The target is an SRPBCC domain-containing protein from an Anaerolineales bacterium.

Target sequence: MATVDEIRREIELPHRPDRVWQAITDPTQVAQWFGDHVSYELTPGAPMHMAWDQFGEVSGRIEVVEPTSRFAFRWRATGVPESEPMTARNSTLVTYYLDAIPAGTRLIVSETGFATLPEALRIAALRENNHGWDVELAEFLAYLKGGPA

Starting nanobody, numbered sequentially along the chain: EVQLLESGGGLVQPGGSLRLSCAASGRTDSLKAMGWFRQAPGKGREFVATIITLFGSTYYGDSVKGRFTISRDNSKNTAYLQMNSLRAEDTAVYYCAAAERLDRFNPGKFEFVYWGQGTQVTVSS

Here is the predicted structure of the unmutated complex.
């Protein structure tokens, strides 16, 4: 089986980069499309917590905050407890890239680091997170369409 | 409101192929997934396949993996189910369905709120 390291999705949004930036970085807004409970300070190095009521919690760390351009966080793979130190063998890196385009914003979502996970974690994380990104980005589009001005 | 219209059902020999179509009309911009279910005589409704509209990701029920392919033509708001290597056990009424809300973890349990009236597929020699 080929070793996959990246999940990548690209969408063009008819919204300004500053609107898209707030929607992906403000925990109150992120909780409207990405998780049920979202908590962090938007500062590199800050601890991050997210929860989906049906499935539990994940934890991680904010890595990059470059306003209207790039936001990244590293998070533990599903099922890895917060008590376990976060390493390349139990976590992946999510990066959002924003580019201004004439019609609005091009958003690229990239999750990398799957190749450094132990095989069982990698297989499960790739399956779950490919589905999760499809769902969450569909919710994101709906949120932007009906969300705050 | 969304309306779904299936076509393409019929009688086919074992080992044959059919292609079902489901045309969506109305307020289709709210749809996040389209899919197919089937119900054989005396049985409950069975998930067959779904396609997520945004990225075209596909999911299949275990009994049809490798034989059926779901696809979508975005320009016509139409989903297709290509059914190959048909078996007698595939005999059923096939229903198109569409969802406005996805289930994060179970593609077969999306909130399918719009349903077509069904098309009969009969596989017999």
């Amino acid at each position: 089986m080929a070793t996959v390291d990246e999940i990548r999705r690209e969408i063009e949004l008819p919204h300004r980069p500053d609107r898209v930036w707030q929607a992906i970085t403000d925990p109150t807004q992120v909780a409207q499309w990405f998780g049920d409970h979202v908590s962090y300070e938007l500062t590199p190095g800050a601890p991050m917590h997210m929860a989906w009521d049906q499935f539990g919690e994940v934890s991680g760390r904010i890595e990059v905050v470059e306003p209207t351009s790039r936001f990244a966080f590293r998070w533990r793979a599903t099922g890895v407890p917060e008590s376990e130190p976060m390493t390349a063998r139990n976590s992946t890196l999510v990066t959002y890239y924003l580019d201004a385009i004439p019609a609005g914003t091009r958003l690229i979502v990239s999750e990398t680091g799957f190749a450094t996970l132990p095989e069982a974690l990698r297989i499960a994380a790739l399956r779950e997170n490919n589905h999760g990104w499809d769902v969450e980005l569909a919710e994101f589009l709906a949120y932007l369409k009906g969300g705050p001005a | 409101e969304v309306q779904l219209l299936e076509s393409g059902g019929g009688l086919v020999q074992p080992g044959g192929s059919l292609r079902l179509s489901c045309a969506a009309s109305g307020r289709t911009d709210s749809l996040k997934a389209m899919g197919w279910f089937r119900q054989a005589p005396g049985k409950g409704r069975e998930f067959v396949a779904t396609i997520i509209t945004l990225f075209g990701s596909t999911y299949y029920g275990d009994s049809v993996k490798g034989r059926f392919t779901i696809s979508r033509d975005n320009s016509k708001n139409t989903a297709y189910l290509q059914m190959n290597s048909l078996r007698a056990e595939d005999t059923a009424v096939y229903y198109c369905a569409a969802a406005e809300r996805l289930d994060r973890f179970n593609p077969g349990k999306f909130e399918f709120v719009y349903w077509g009236q069904g098309t009969q597929v009969t596989v017999s020699s």

All structures and outcomes here come from computed predictions, not from measurements of binding.

## Trial 1: Y59F and F105L

Combining Y59F in CDR2 with F105L in CDR3 is predicted to weaken binding relative to the starting design, our first incumbent. Binder Y59 lies against target H131 and hydrogen-bonds to it, while binder F105 rests on target F55. Phenylalanine lacks tyrosine's hydroxyl, and leucine offers no aromatic face. Either loss could matter, but the variant cannot be placed reliably on the target, so its contacts are unknown.

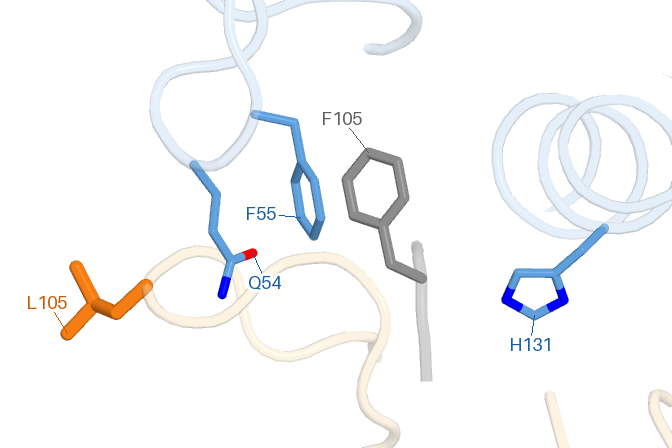
F105L near target Q54, F55 and H131, with the variant overlaid on the earlier pose, the old side chain in gray, the new in orange and target residues in blue. Here and below, any dashes link polar atoms that lie close in one sampled model; the discussion ignores those that don't recur across predictions.

## Trial 2: I52A

I52A in CDR2 is expected to hurt. The incumbent's isoleucine presses against target D134, a reminder that even a charged residue offers surface for packing. No dependable pose emerges with alanine, but because this substitution comes alone, we can infer that the position benefits from more bulk than a methyl group.

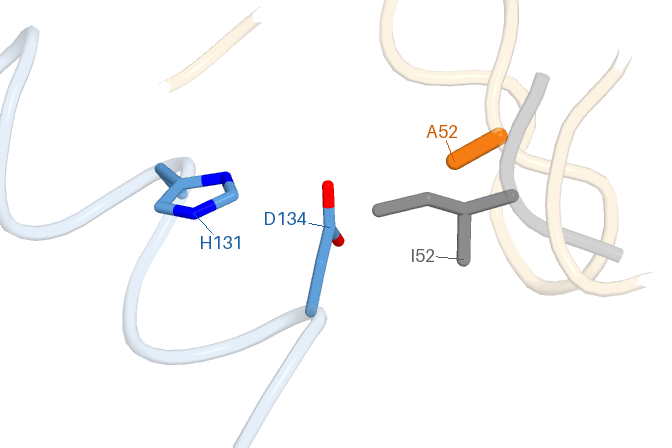
I52A beside target H131 and D134.

## Trial 3: Y59D and P107E

The variant carrying Y59D and P107E is predicted to bind worse. Both original binder residues lay their rings against target H131. The substitutions replace those rings with negative charges near an acidic helix, and losing proline may also loosen CDR3. These explanations are tentative, since the new binding geometry is uncertain.

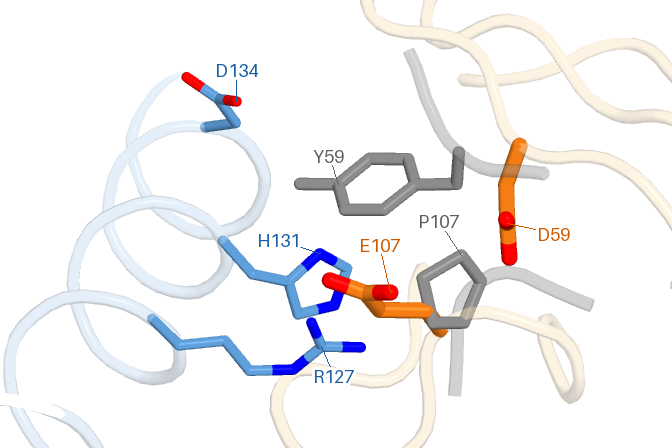
P107E and Y59D with target R127, H131 and D134.

## Trial 4: Y59R and R104Y

Together, Y59R and R104Y are predicted to destabilize the complex. Binder R104 forms a salt bridge with target E136 and a backbone hydrogen bond to target H131. Tyrosine cannot supply that positive charge, and arginine at 59 gives up the aromatic ring beside H131. Without a trustworthy pose or separate variants, neither can be singled out.

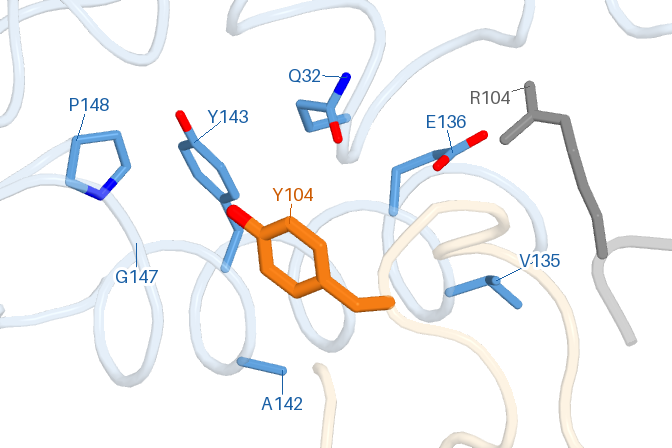
R104Y overlaid on the earlier pose, with target residues including V135, E136, A142 and Y143.

## Trial 5: S57G and R101N

The pair S57G and R101N is predicted to be harmful. Binder S57 hydrogen-bonds to target D134, whereas binder R101 has no consistent partner. Glycine removes the hydroxyl, and asparagine removes a positive charge that may complement the acidic surface. The variant's placement is too uncertain to test either idea.

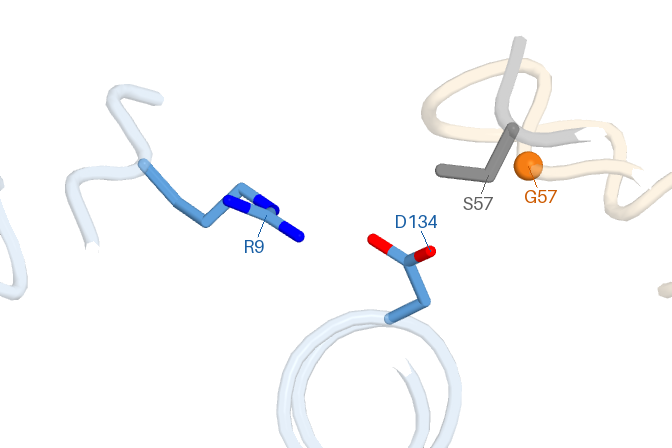
S57G near target R9 and D134.

## Trial 6: S57K, Y59T, R104K and P107T

Making S57K, Y59T, R104K and P107T at once is predicted to leave binding about the same. The original residues contact target D134, H131 and E136. Lysines could suit the two acids, but the variant has no reliable pose, and the contacts do not explain the tie. It is weak evidence that these positions are tolerant, and the incumbent stays.

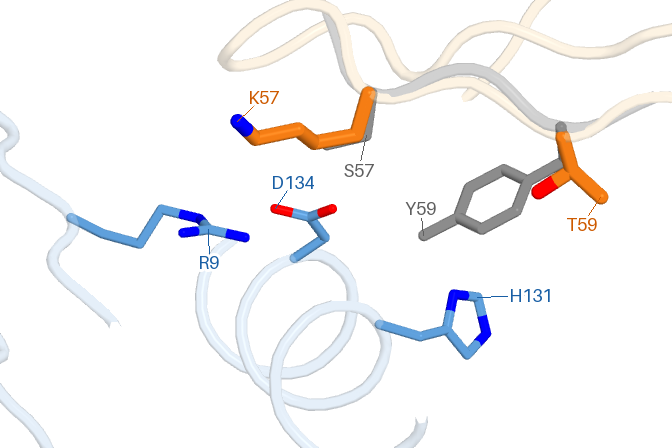
S57K and Y59T overlaid on the earlier pose, near target R9, H131 and D134.

## Trial 7: L54F

L54F in CDR2 is predicted to weaken binding. Binder L54 sits on a hydrophobic patch made of target L137, A138 and L141. Phenylalanine is also hydrophobic, but larger and flatter. A poorer fit is the natural inference, although no convincing pose is available to show it.

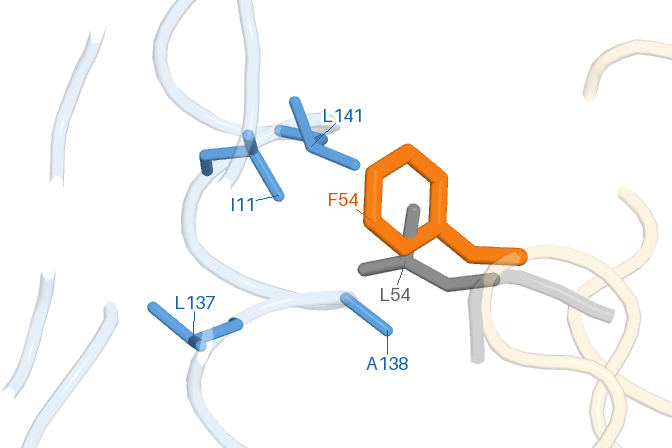
L54F among target I11, L137, A138 and L141.

## Trial 8: S57F and F105T

With S57F and F105T, the nanobody is predicted to bind worse. The first puts a bulky ring where a small hydroxyl bonded to target D134. The second removes the ring that rested on target F55. Both are plausible costs, and the unresolved pose leaves them inseparable.

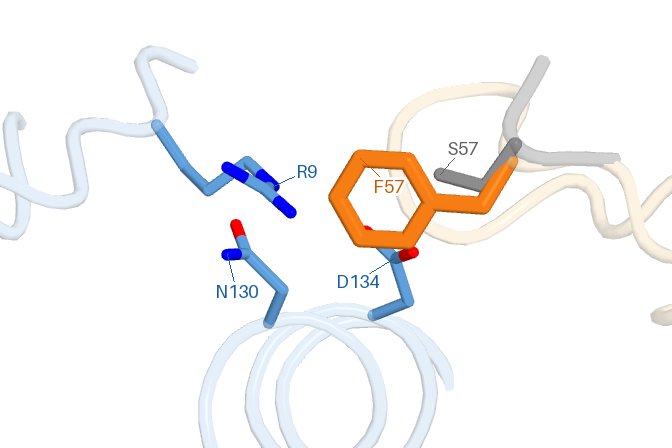
S57F overlaid on the earlier pose, near target R9, N130 and D134.

## Trial 9: F105M

F105M is predicted to be harmless, with no clear gain. Methionine keeps the contact with target F55, which binder R104 now touches too, while the salt bridge from binder D29 to target K145 disappears. A long, flexible hydrophobic side chain apparently can stand in for the ring. The starting design remains the incumbent.

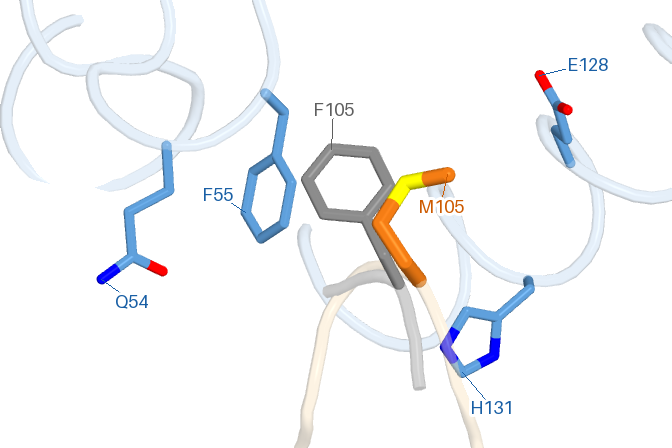
F105M with target Q54, F55, E128 and H131.

## Trial 10: F110Y

F110Y in CDR3 is predicted to strengthen binding greatly. Phenylalanine only leans against target H131, whereas tyrosine hydrogen-bonds to it. Histidine suits such a partner, since its ring nitrogens can donate or accept hydrogen bonds.

Binder Y59 and the backbone of binder D103 lose their own hydrogen bonds to H131, so the benefit probably reflects a better-placed bond rather than more bonding overall. F110Y is carried forward in the new incumbent.

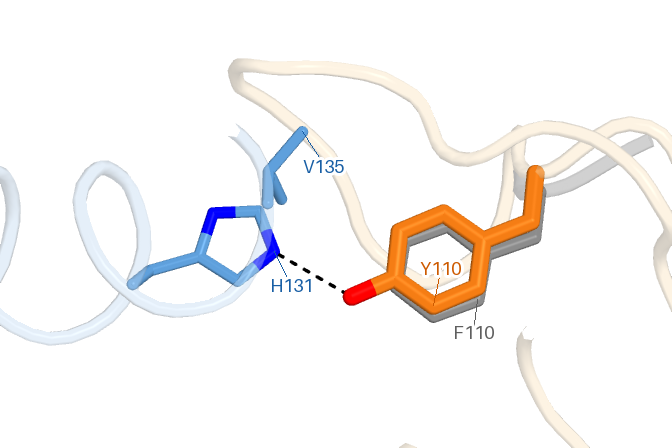
F110Y beside target H131 and V135.

## Trial 11: G56D and D103Y

Adding G56D and D103Y makes little difference to predicted binding. Binder position 56 has no lasting target contact with either residue. Tyrosine at 103 grazes target H131 and V135 as aspartate did, and also brushes target Q54.

Elsewhere, binder K32 and the backbone of binder L102 gain contacts with target E139, while binder R104 trades packing against target E136 for target W52. These shifts yield no evident advantage, and neither substitution is kept here.

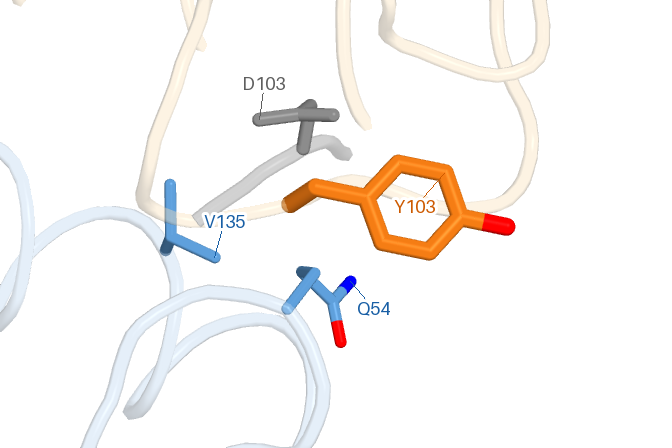
D103Y near target Q54 and V135.

## Trial 12: L54F and F105R

L54F with F105R is predicted to destabilize the complex severely. In the incumbent, binder L54 touches target I11, L137, A138 and L141, but phenylalanine retains only I11 and L141. Binder F105 spans target W52 and F55, but arginine keeps only F55. Binder R104 picks up both aromatics while losing target G132.

Both hydrophobic patches seem less well fitted. L54F was unfavorable alone in trial 7, but the share due to F105R is unknown.

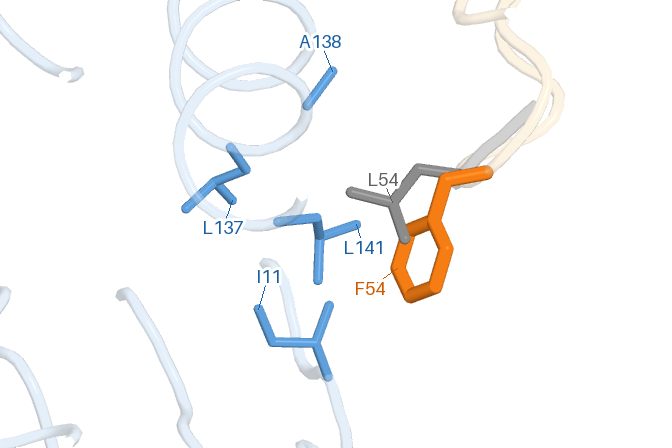
L54F against target I11, L137, A138 and L141.

## Trial 13: V113A

V113A in CDR3 is predicted to be neutral. Neither side chain engages the target consistently, which probably explains the indifference. Binder L54 loses its contact with target I11 at no apparent cost, and the incumbent is unchanged.

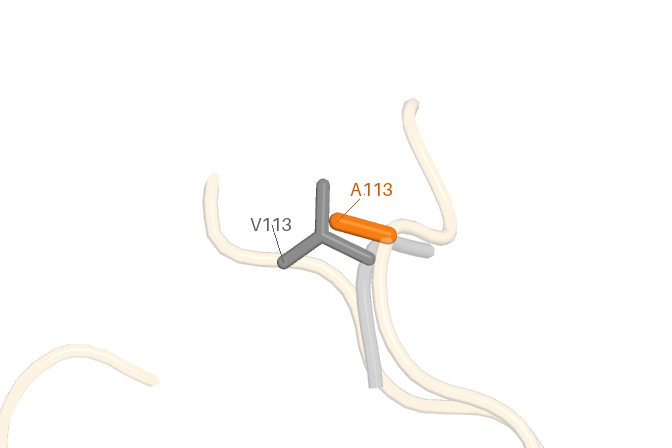
V113A, with no target residue close enough to draw.

## Trial 14: A33S, T53I, R101K and D103Y

The combination of A33S, T53I, R101K and D103Y is expected to help. Binder R101 only skimmed target E139, but lysine forms a salt bridge with it. Positions 33 and 53 make no persistent target contact before or after, and position 103 stays peripheral.

As in trial 11, which shares D103Y, binder K32 and L102 gain contacts with E139 and binder R104 reaches target W52. Here R104 also loses its packing and salt bridge with target E136. The K101 bridge is an attractive explanation, but no variant isolates it. All four substitutions enter the incumbent.

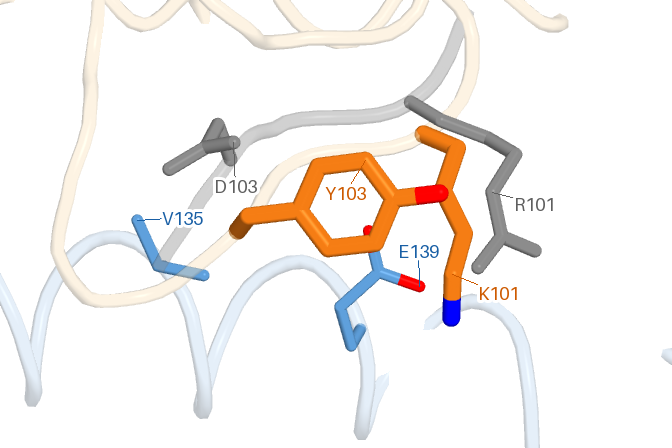
D103Y and R101K with target V135 and E139.

## Trial 15: S57A

S57A is predicted to weaken binding sharply. Alanine still touches target D134 but cannot hydrogen-bond to it. Since only a hydroxyl is removed, the likely cost is a carboxylate left covered without that donor. Glycine and phenylalanine, in the unfavorable trials 5 and 8, also lack a side-chain donor, whereas the lysine in the inconclusive trial 6 has one.

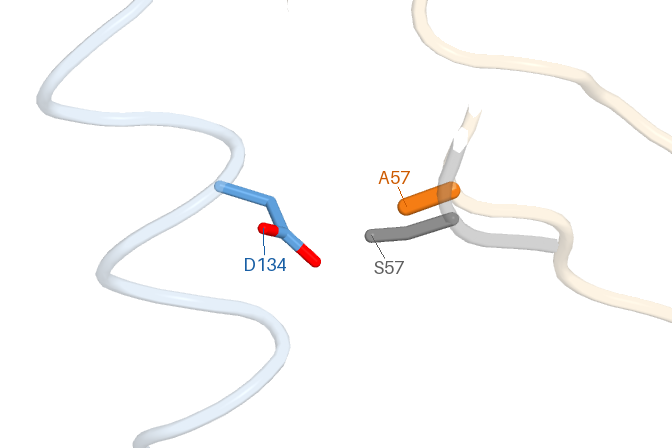
S57A beside target D134.

## Trial 16: G56D and F112W

G56D paired with F112W is predicted to stabilize the complex. Neither binder position holds a steady target contact, before or after. Instead, binder Y59 gains a hydrogen bond to the backbone of target H131, and binder R104 settles against target V135 and recovers its salt bridge with target E136.

The effect may be indirect, through the shape of the loops. G56D appeared in a neutral pair in trial 11, but the different background prevents us from crediting F112W alone. Both are carried forward.

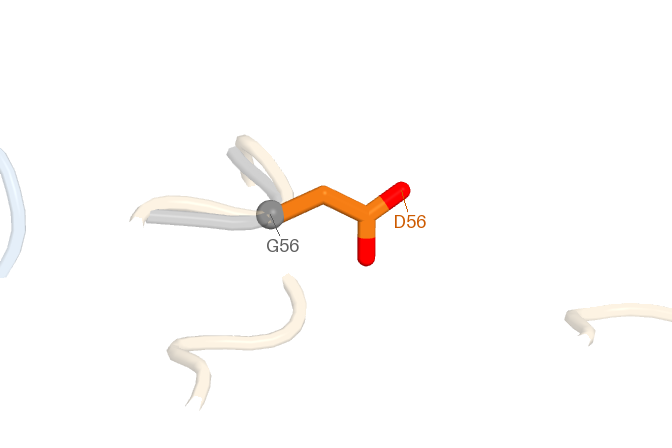
G56D, with no target residue near enough to draw.

## Trial 17: R104T

The R104T variant is predicted to bind far worse. The incumbent's arginine runs along target W52, G132 and V135, hydrogen-bonds to target N129, bonds through its backbone to target H131 and forms a salt bridge with target E136. Threonine merely brushes target Q54 and V135.

Binder F105 takes over contacts with H131, G132 and V135, but binder Y59 loses its bond to the H131 backbone, and binder K101 its bridge to target E139. A short, neutral residue seems to unsettle the wider interface.

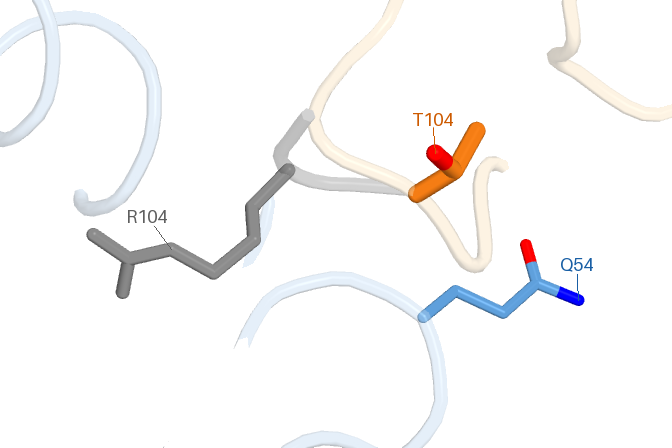
R104T near target Q54, with the previous binder overlaid on the new pose.

## Trial 18: R104S

R104S is predicted to be very harmful. Serine makes only glancing contact with target H131 and V135. Again binder F105 gains a backbone hydrogen bond to H131, and the bridge from binder K101 to target E139 breaks. Evidently a small hydroxyl cannot replace arginine's reach and charge. That reading also fits tyrosine's poor showing in trial 4 and lysine's tie in trial 6, though both came with other substitutions.

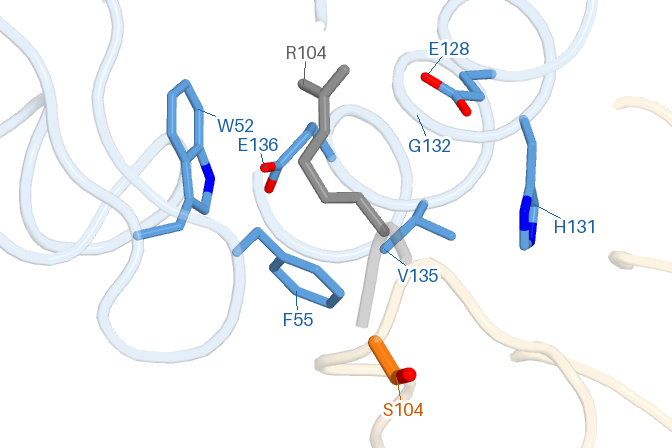
R104S with target W52, F55, E128, H131, G132, V135 and E136.

## The final design

The best design is the incumbent from trial 16, carrying A33S, T53I, G56D, R101K, D103Y, F110Y and F112W. It is predicted to bind far better than the start, and its interface is modelled with confidence.

Final sequence: EVQLLESGGGLVQPGGSLRLSCAASGRTDSLKSMGWFRQAPGKGREFVATIIILFDSTYYGDSVKGRFTISRDNSKNTAYLQMNSLRAEDTAVYYCAAAEKLYRFNPGKYEWVYWGQGTQVTVSS

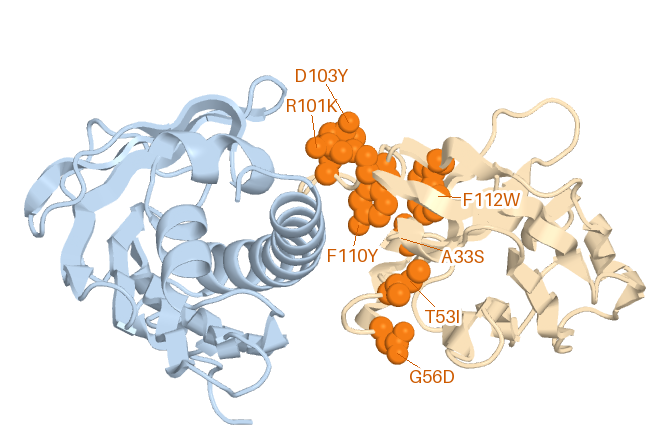
The final complex, with the target in pale blue, the binder in pale orange and side chains that differ from the start as orange spheres.

## What this target wants

The predictions favor a binder that follows the target helix from N129 to L141, pairing its polar groups while covering the hydrophobic patches alongside. The clearest preferences are tyrosine at binder 110 to hydrogen-bond with target H131, a small donor such as serine at 57 for target D134, and a long, positive side chain at 104, where arginine reaches target N129 and E136. Binder Y59 and P107 also flank H131, and binder K32 and K101 pair with target E139, though none was tested alone.

For packing, the predictions favor isoleucine over alanine at binder 52, leucine at 54 against target L137, A138 and L141, and phenylalanine at 105 against target W52 and F55, with methionine tolerated there in the starting design. Binder F55, lying on target R9, I11, D134 and L137, and binder L102, on target V135, complete the interface but were never varied.

The changes the predictions most clearly disfavor are shrinking position 52, putting phenylalanine at 54, removing the donor at 57 and placing a short, neutral residue at 104.